Engineer: The target is a DUF2237 domain-containing protein.

Target sequence: MNSHEKNVLNEKLETCSLQPLTGFNRNGDCRISAADRGRHGVCAQVTRAFLEFTRRRGNDLYTPDRLGGFPGLKPGDRWCLCEDRWQEAFDHGVAPPVIMAATHARVLDRIPLARIETHALATPTDG

Starting minibinder: SGKRGALRRARRAFRAFRAFRMSRRRLIKRLVREGERVDDPRVKELLLWIASAAADRDRPEYRRLFEELEEAVAQ

The two are predicted to dock like this:
């Protein structure tokens, strides 16, 4: 286990979500290992538009499969997305907001920081 | 282990998963282990992509990849 994983801000990678439990390794973190060919490094707050779009493209993250261990996502849930699925959604104008602190630095190997920043999940200006 | 053994163990894991005897997390872990162990580059890539598709509930994709895996092992 690599304890010095970095996010796209060059800081310690934060947990994306434990409820639902996400991550290629199902440990809540959006780590990218060599084995993760889909590179599930983008921590995104999924939206209804994104869930409907990606479902139509063959990536059904919405429908629960409790017996198969997939929770089914609702708008507002955070999930470690395959970077190509995030990029696909971006190309069609429906990319979900990105939690920068929980998005792995290696995403930047293929997606420019400036692109990700246009979708950074906003925080309140005083909070 | 060789590519035939890797396919056999991947099929067994997938059967156990479909019968609800193995969790998705364990299935992904098994597929990754098999992909890391096998030397045949094409079989390795297919196993690792199957693991990736299984993580996202991309059922048509990993079913298609499994068919390609069976073909690659048979060659």
């Amino acid at each position: 286990m690599n304890s010095h994983e970095k996010n796209v801000l060059n800081e310690k990678l934060e947990t994306c979500s434990l409820q639902p439990l996400t991550g290629f390794n199902r440990n809540g973190d959006c780590r990218i290992s060599a084995a993760d060919r889909g590179r599930h490094g983008v921590c995104a707050q999924v939206t209804r538009a994104f869930l409907e779009f990606t479902r139509r493209r063959g990536n059904d993250l919405y429908t629960p499969d409790r017996l198969g261990g997939f929770p089914g996502l609702k708008p507002g849930d955070r999930w470690c997305l395959c970077e190509d699925r995030w990029q696909e959604a971006f190309d069609h104008g429906v990319a979900p907001p990105v939690i920068m602190a929980a998005t792995h630095a290696r995403v930047l190997d293929r997606i420019p920081l400036a692109r990700i920043e246009t979708h950074a999940l906003a925080t309140p200006t005083d909070g | 282990s060789g590519k035939r053994g890797a396919l056999r163990r991947a099929r067994r894991a997938f059967r156990a998963f479909r019968a609800f005897r193995m969790s998705r997390r364990r299935l992904i872990k098994r597929l990754v282990r098999e992909g890391e162990r096998v030397d045949d580059p094409r079989v390795k890539e297919l196993l690792l992509w199957i693991a990736s598709a299984a993580a996202d509930r991309d059922r048509p994709e990993y079913r298609r990849l499994f068919e390609e895996l069976e073909e690659a092992v048979a060659q």

All structures and outcomes here are computed predictions, not measurements.

The first candidate changes the binder's arginine 59 to methionine. In helix 4, that arginine forms a salt bridge with target Asp65. How does it fare?

Analyst: The calculation strongly favors it, and it becomes the incumbent. Met59 makes no lasting target contact, but binder Phe20 now meets target Arg66, and binder Arg24 rests against target Asp65. Two hydrogen bonds elsewhere disappear. Binder Arg24 already paired with that aspartate, so Arg59 may have been surplus positive charge.

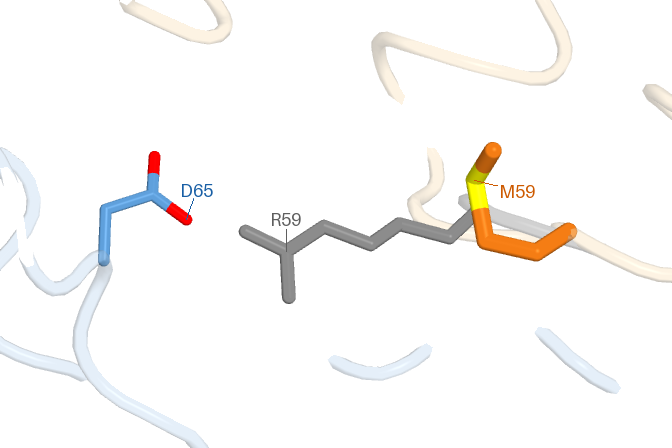
Arginine 59 to methionine near target Asp65, with the old side chain gray, the new one orange and target residues blue. In every panel, a dashed line is a polar contact in that particular model; some don't hold up in repeat predictions, and the text doesn't count them.

Engineer: What about phenylalanine 20 to glycine? This binder loop residue lies against target Arg66 and Leu67.

Analyst: It is strongly disfavored against the incumbent. Gly20 only grazes target Leu67. Removing the side chain probably uncovers a hydrophobic patch and may loosen the loop.

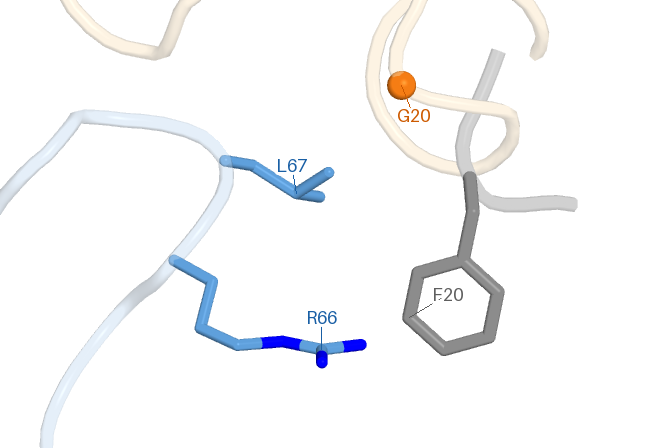
Phenylalanine 20 to glycine, beside target Arg66 and Leu67.

Engineer: In binder helix 3, Glu45 lies along target Arg37 and forms a salt bridge with it. And glutamate 45 to tryptophan?

Analyst: The calculation disfavors it by a wide margin. No reliable bound arrangement emerges, so new contacts are unknown. Replacing the arginine's charge partner with a bulky neutral ring is a plausible cause.

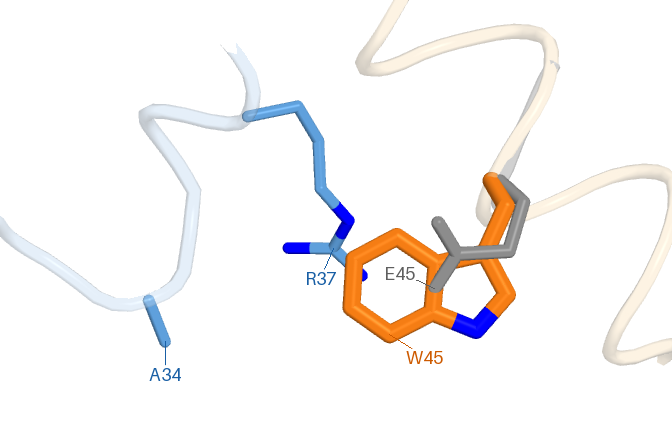
Glutamate 45 to tryptophan, overlaid on the earlier design's pose, with target Ala34 and Arg37.

Engineer: Take aspartate 56 to leucine, in the same helix. The aspartate hydrogen-bonds to target His40, touches Asn59, pairs with Arg85 and shares a backbone hydrogen bond with Asp60.

Analyst: It is heavily disfavored, and the binder cannot be placed with confidence. Leucine's side chain offers neither hydrogen bonds nor charge, which likely suits this polar patch poorly.

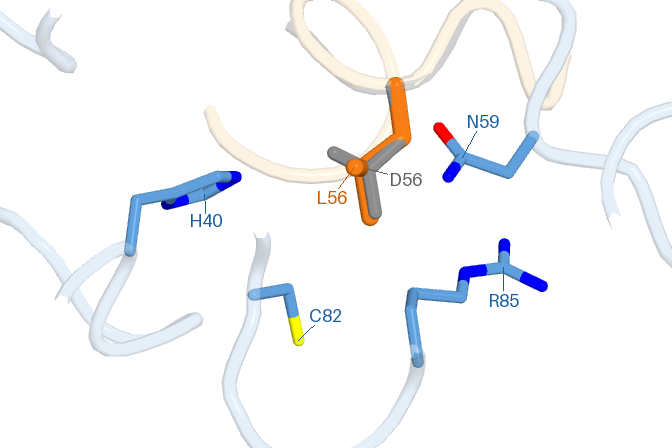
Aspartate 56 to leucine, overlaid on the earlier design's pose, with target His40, Asn59 and Arg85.

Engineer: In the following loop, binder Asp58 touches target Gly58 and forms a salt bridge with target Arg85. What does aspartate 58 to threonine do?

Analyst: The calculation strongly disfavors it. Thr58 hydrogen-bonds to the target's Gly58 backbone and touches its Asn59 and Asp60. The salt bridge goes and the binder shifts, bringing its Arg57 near target Arg85. That meeting of like charges may contribute.

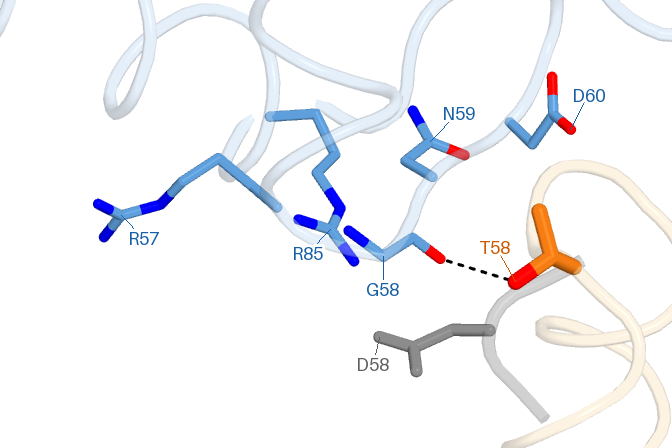
Aspartate 58 to threonine, with target Gly58, Asn59, Asp60 and Arg85.

Engineer: And alanine 55 to arginine? In binder helix 3, the alanine sits against target Phe24.

Analyst: This candidate is disfavored by a large margin, with no trustworthy placement on the target. A long, charged side chain probably crowds a snug site and may repel nearby target Arg26.

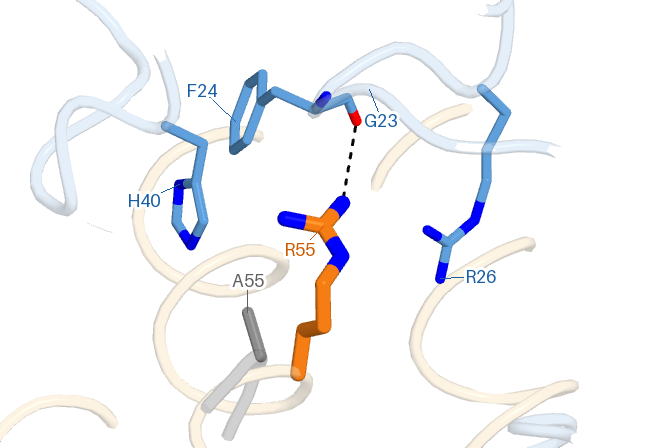
Alanine 55 to arginine, among target Phe24, Arg26 and His40.

Engineer: Back at the binder loop residue touching target Arg66 and Leu67, how does phenylalanine 20 to methionine compare?

Analyst: The calculation favors it, so Met20 joins Met59 in the incumbent. It touches the same two residues, so the contacts do not explain the gain. Considering glycine too, this site seems to want hydrophobic bulk, and a flexible chain may fit better than a ring.

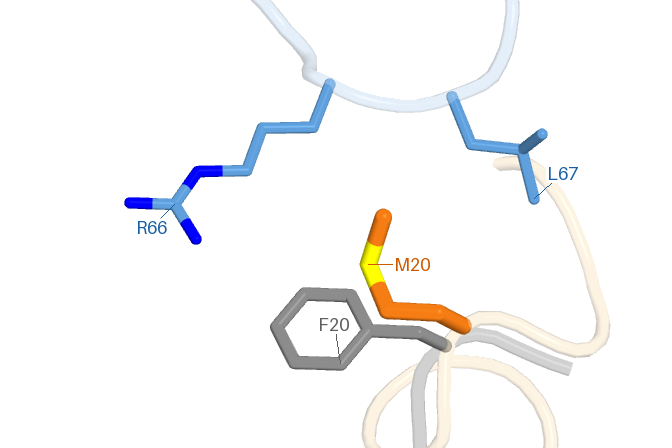
Phenylalanine 20 to methionine, beside target Arg66 and Leu67.

Engineer: Binder Leu48, in helix 3, rests on target Ala35 and Arg37. What happens with leucine 48 to tyrosine?

Analyst: It is strongly disfavored. Tyr48 keeps both partners, but binder Trp49 leaves target Gly38, and binder Asp56 loses its salt bridge to target Arg85 while settling against His40. The larger ring may nudge the helix out of position.

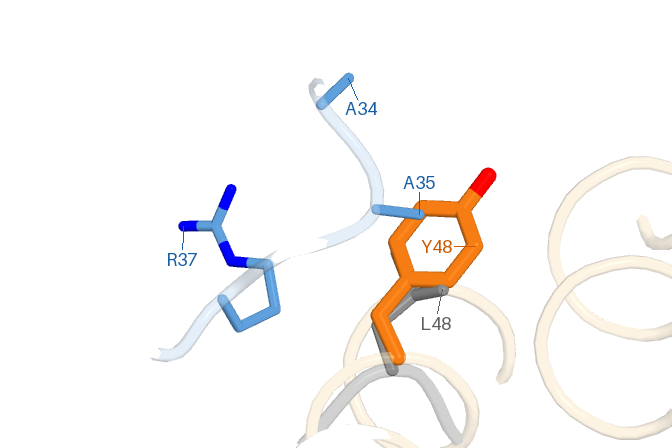
Leucine 48 to tyrosine, with target Ala34, Ala35 and Arg37.

Engineer: Consider arginine 57 to lysine. This binder loop arginine hydrogen-bonds to the target backbone at Asp60 and Thr63, lies against Asp60 and Phe70, and forms a salt bridge with Asp65.

Analyst: The calculation heavily disfavors it. Lys57 keeps most of those contacts but loses the hydrogen bond to target Asp60, and binder Asp56 loses its own backbone bond there. Lysine may retain the cost of placing a charge here while supporting less of the surrounding network.

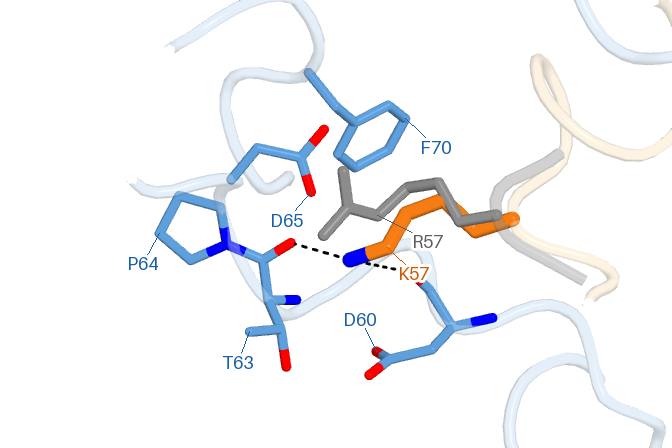
Arginine 57 to lysine, with target Asp60, Thr63, Asp65 and Phe70.

Engineer: Binder Ala54, in helix 3, has no consistent contact with the target. What about alanine 54 to valine?

Analyst: It is strongly disfavored. Val54 also stays off the target, yet binder Trp49 loses target Gly38 and binder Asp56 loses its pairing with target Arg85. The effect is presumably indirect: branched valine suits helices less well and may disturb the binder's own packing.

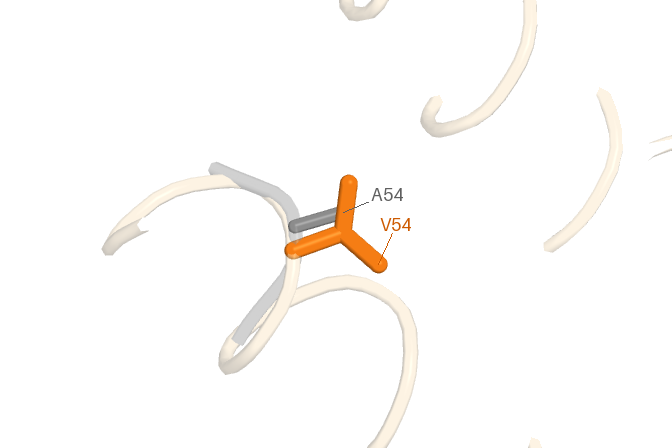
Alanine 54 to valine, with no target residue close enough to draw.

Engineer: And serine 23 to aspartate, at a binder loop position touching target Leu67?

Analyst: The calculation disfavors it, though less severely than the valine. Asp23 still touches that leucine, so the contacts offer no clear explanation. A charge beside a hydrophobic side chain may be costly.

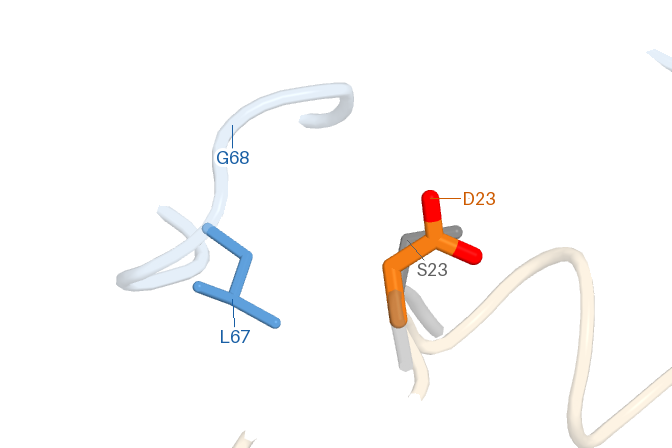
Serine 23 to aspartate, near target Leu67 and Gly68.

Engineer: In helix 2, binder Arg24 forms a salt bridge with target Asp65. How does arginine 24 to lysine fare?

Analyst: It is disfavored by a wide margin, and the bound arrangement becomes uncertain. Positive charge alone appears insufficient. Arginine's reach and its flat head, with several hydrogen-bond donors, probably matter.

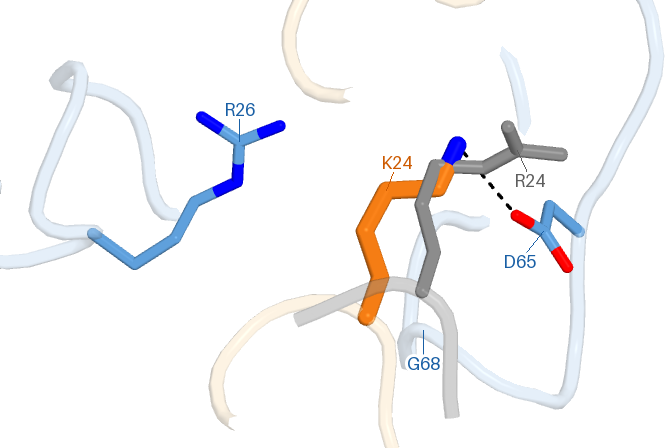
Arginine 24 to lysine, with target Arg26, Asp65 and Gly68.

Engineer: What about arginine 57 to glutamine? The binder's arginine still engages target Asp60, Thr63, Asp65 and Phe70.

Analyst: This mutation is favored and carried into the incumbent. Gln57 keeps target Phe70 and hydrogen-bonds to target Arg26. Binder Phe17 gains target Leu67 and Gly68, while binder Trp49 and Ser52 loosen their hold on target Gly38. A neutral amide may suit the neighborhood of target Arg26 better than either arginine or lysine.

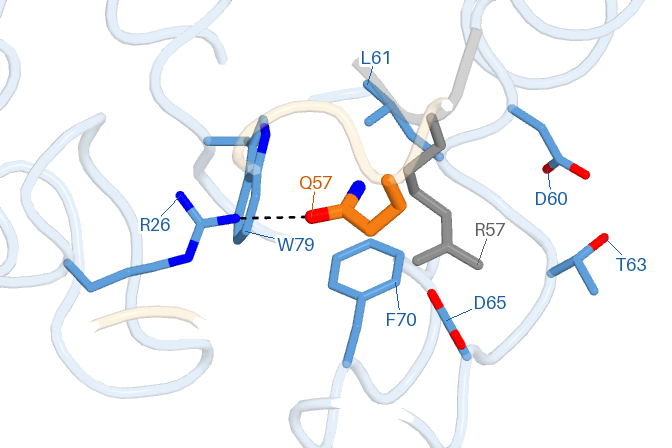
Arginine 57 to glutamine, with target Arg26, Asp60, Thr63, Asp65 and Phe70.

Engineer: Binder Ser52, in helix 3, now only brushes target Phe24, Gly38 and His40. What does serine 52 to threonine do?

Analyst: The calculation strongly disfavors it. Thr52 gains a hydrogen bond to the backbone of target Arg37, but binder Ala51 comes away from target Phe24. The extra methyl group may cost more in close packing than the bond returns.

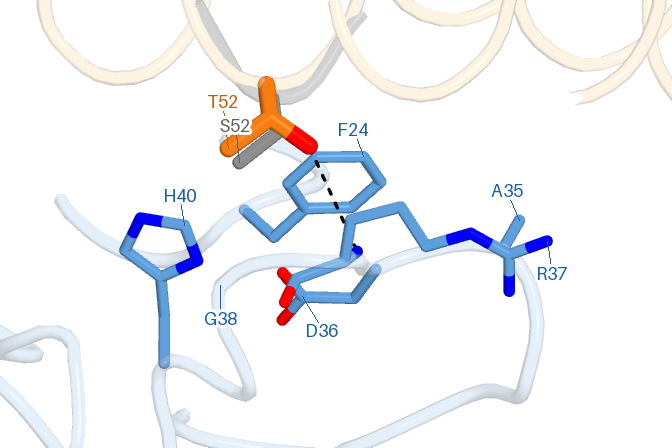
Serine 52 to threonine, among target Phe24, Arg37, Gly38 and His40.

Engineer: And aspartate 58 to glutamate? In the incumbent, this loop aspartate just skims target Gly58.

Analyst: It is heavily disfavored. Glu58 touches target Asn59 and forms a salt bridge with target Arg85. Despite some gains elsewhere, binder Phe17, Ala51 and Gln57 lose target Gly68, Phe24 and Arg26, respectively. Since threonine is also disfavored, aspartate's particular shape may matter more than that salt bridge.

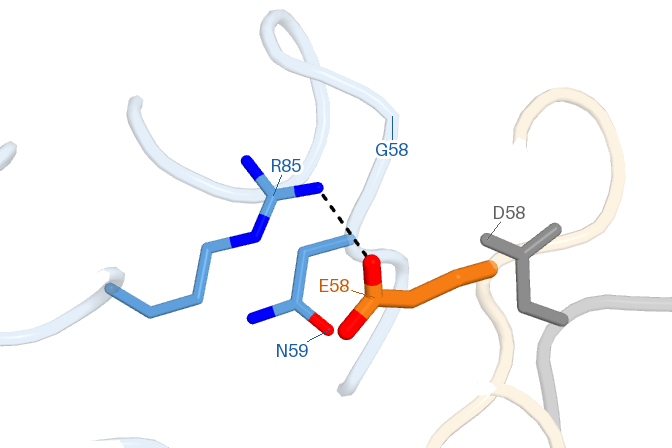
Aspartate 58 to glutamate, with target Gly58, Asn59 and Arg85.

Engineer: Binder Arg24 now pairs with target Asp65, hydrogen-bonds to the Leu67 backbone, touches Gly68 and sits near the like-charged Arg26. How about arginine 24 to tyrosine?

Analyst: The calculation disfavors it by a large margin. Tyr24 lies against target Asp65, Gly68 and Phe70, with a hydrogen bond to Asp65 and a backbone one to Gly68. The salt bridge is gone, as is binder Gln57's bond to target Arg26. Together with lysine, this suggests the site needs both arginine's charge and its geometry.

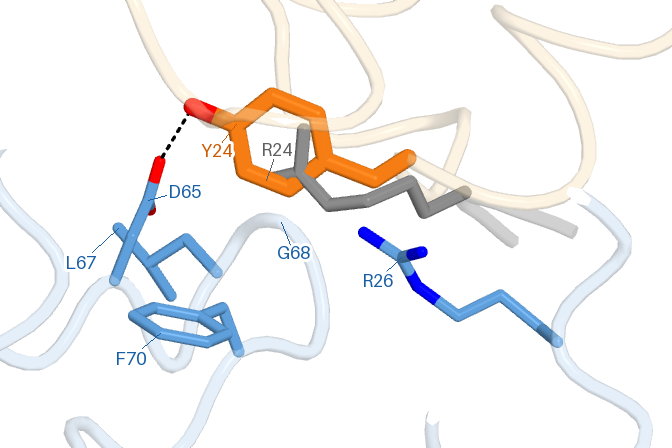
Arginine 24 to tyrosine, with target Arg26, Asp65, Leu67, Gly68 and Phe70.

Engineer: Which candidate ranks highest overall?

Analyst: The one combining arginine 59 to methionine, phenylalanine 20 to methionine and arginine 57 to glutamine. It is strongly favored over the start, and its interface is predicted with confidence.

Its sequence: SGKRGALRRARRAFRAFRAMRMSRRRLIKRLVREGERVDDPRVKELLLWIASAAADQDMPEYRRLFEELEEAVAQ

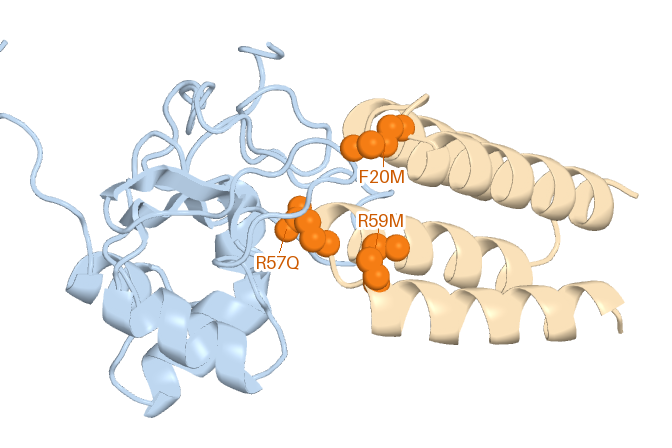
The whole final complex, with the target pale blue, the binder pale orange and side chains that differ from the start as orange spheres.

Engineer: So what does this target want from a binder?

Analyst: The predictions favor close hydrophobic packing around target Phe24, supplied by binder Ile28, Val32, Ala51 and Ala55, though only the last is varied here. Target Arg37 takes an acidic partner, binder Glu45, with binder Leu48 and Trp49 alongside. Near target Leu67, binder Phe17 provides cover, and methionine is preferred at binder position 20, although it is not among the final design's main contacts.

The favored polar partners are specific: binder Arg24 for target Asp65, binder Asp56 for target His40, and neutral binder Gln57 for target Arg26 and Phe70. Elsewhere on the binder, the predictions prefer serine at 23, aspartate at 58 and uncharged methionine at 59.

They argue against added bulk at binder positions 48, 52, 54 and 55, hydrophobic replacements for the acids at 45 and 56, glycine at 20, and treating lysine as interchangeable with arginine. A new hydrogen bond or salt bridge is no guarantee of better predicted binding when neighboring contacts are lost with it.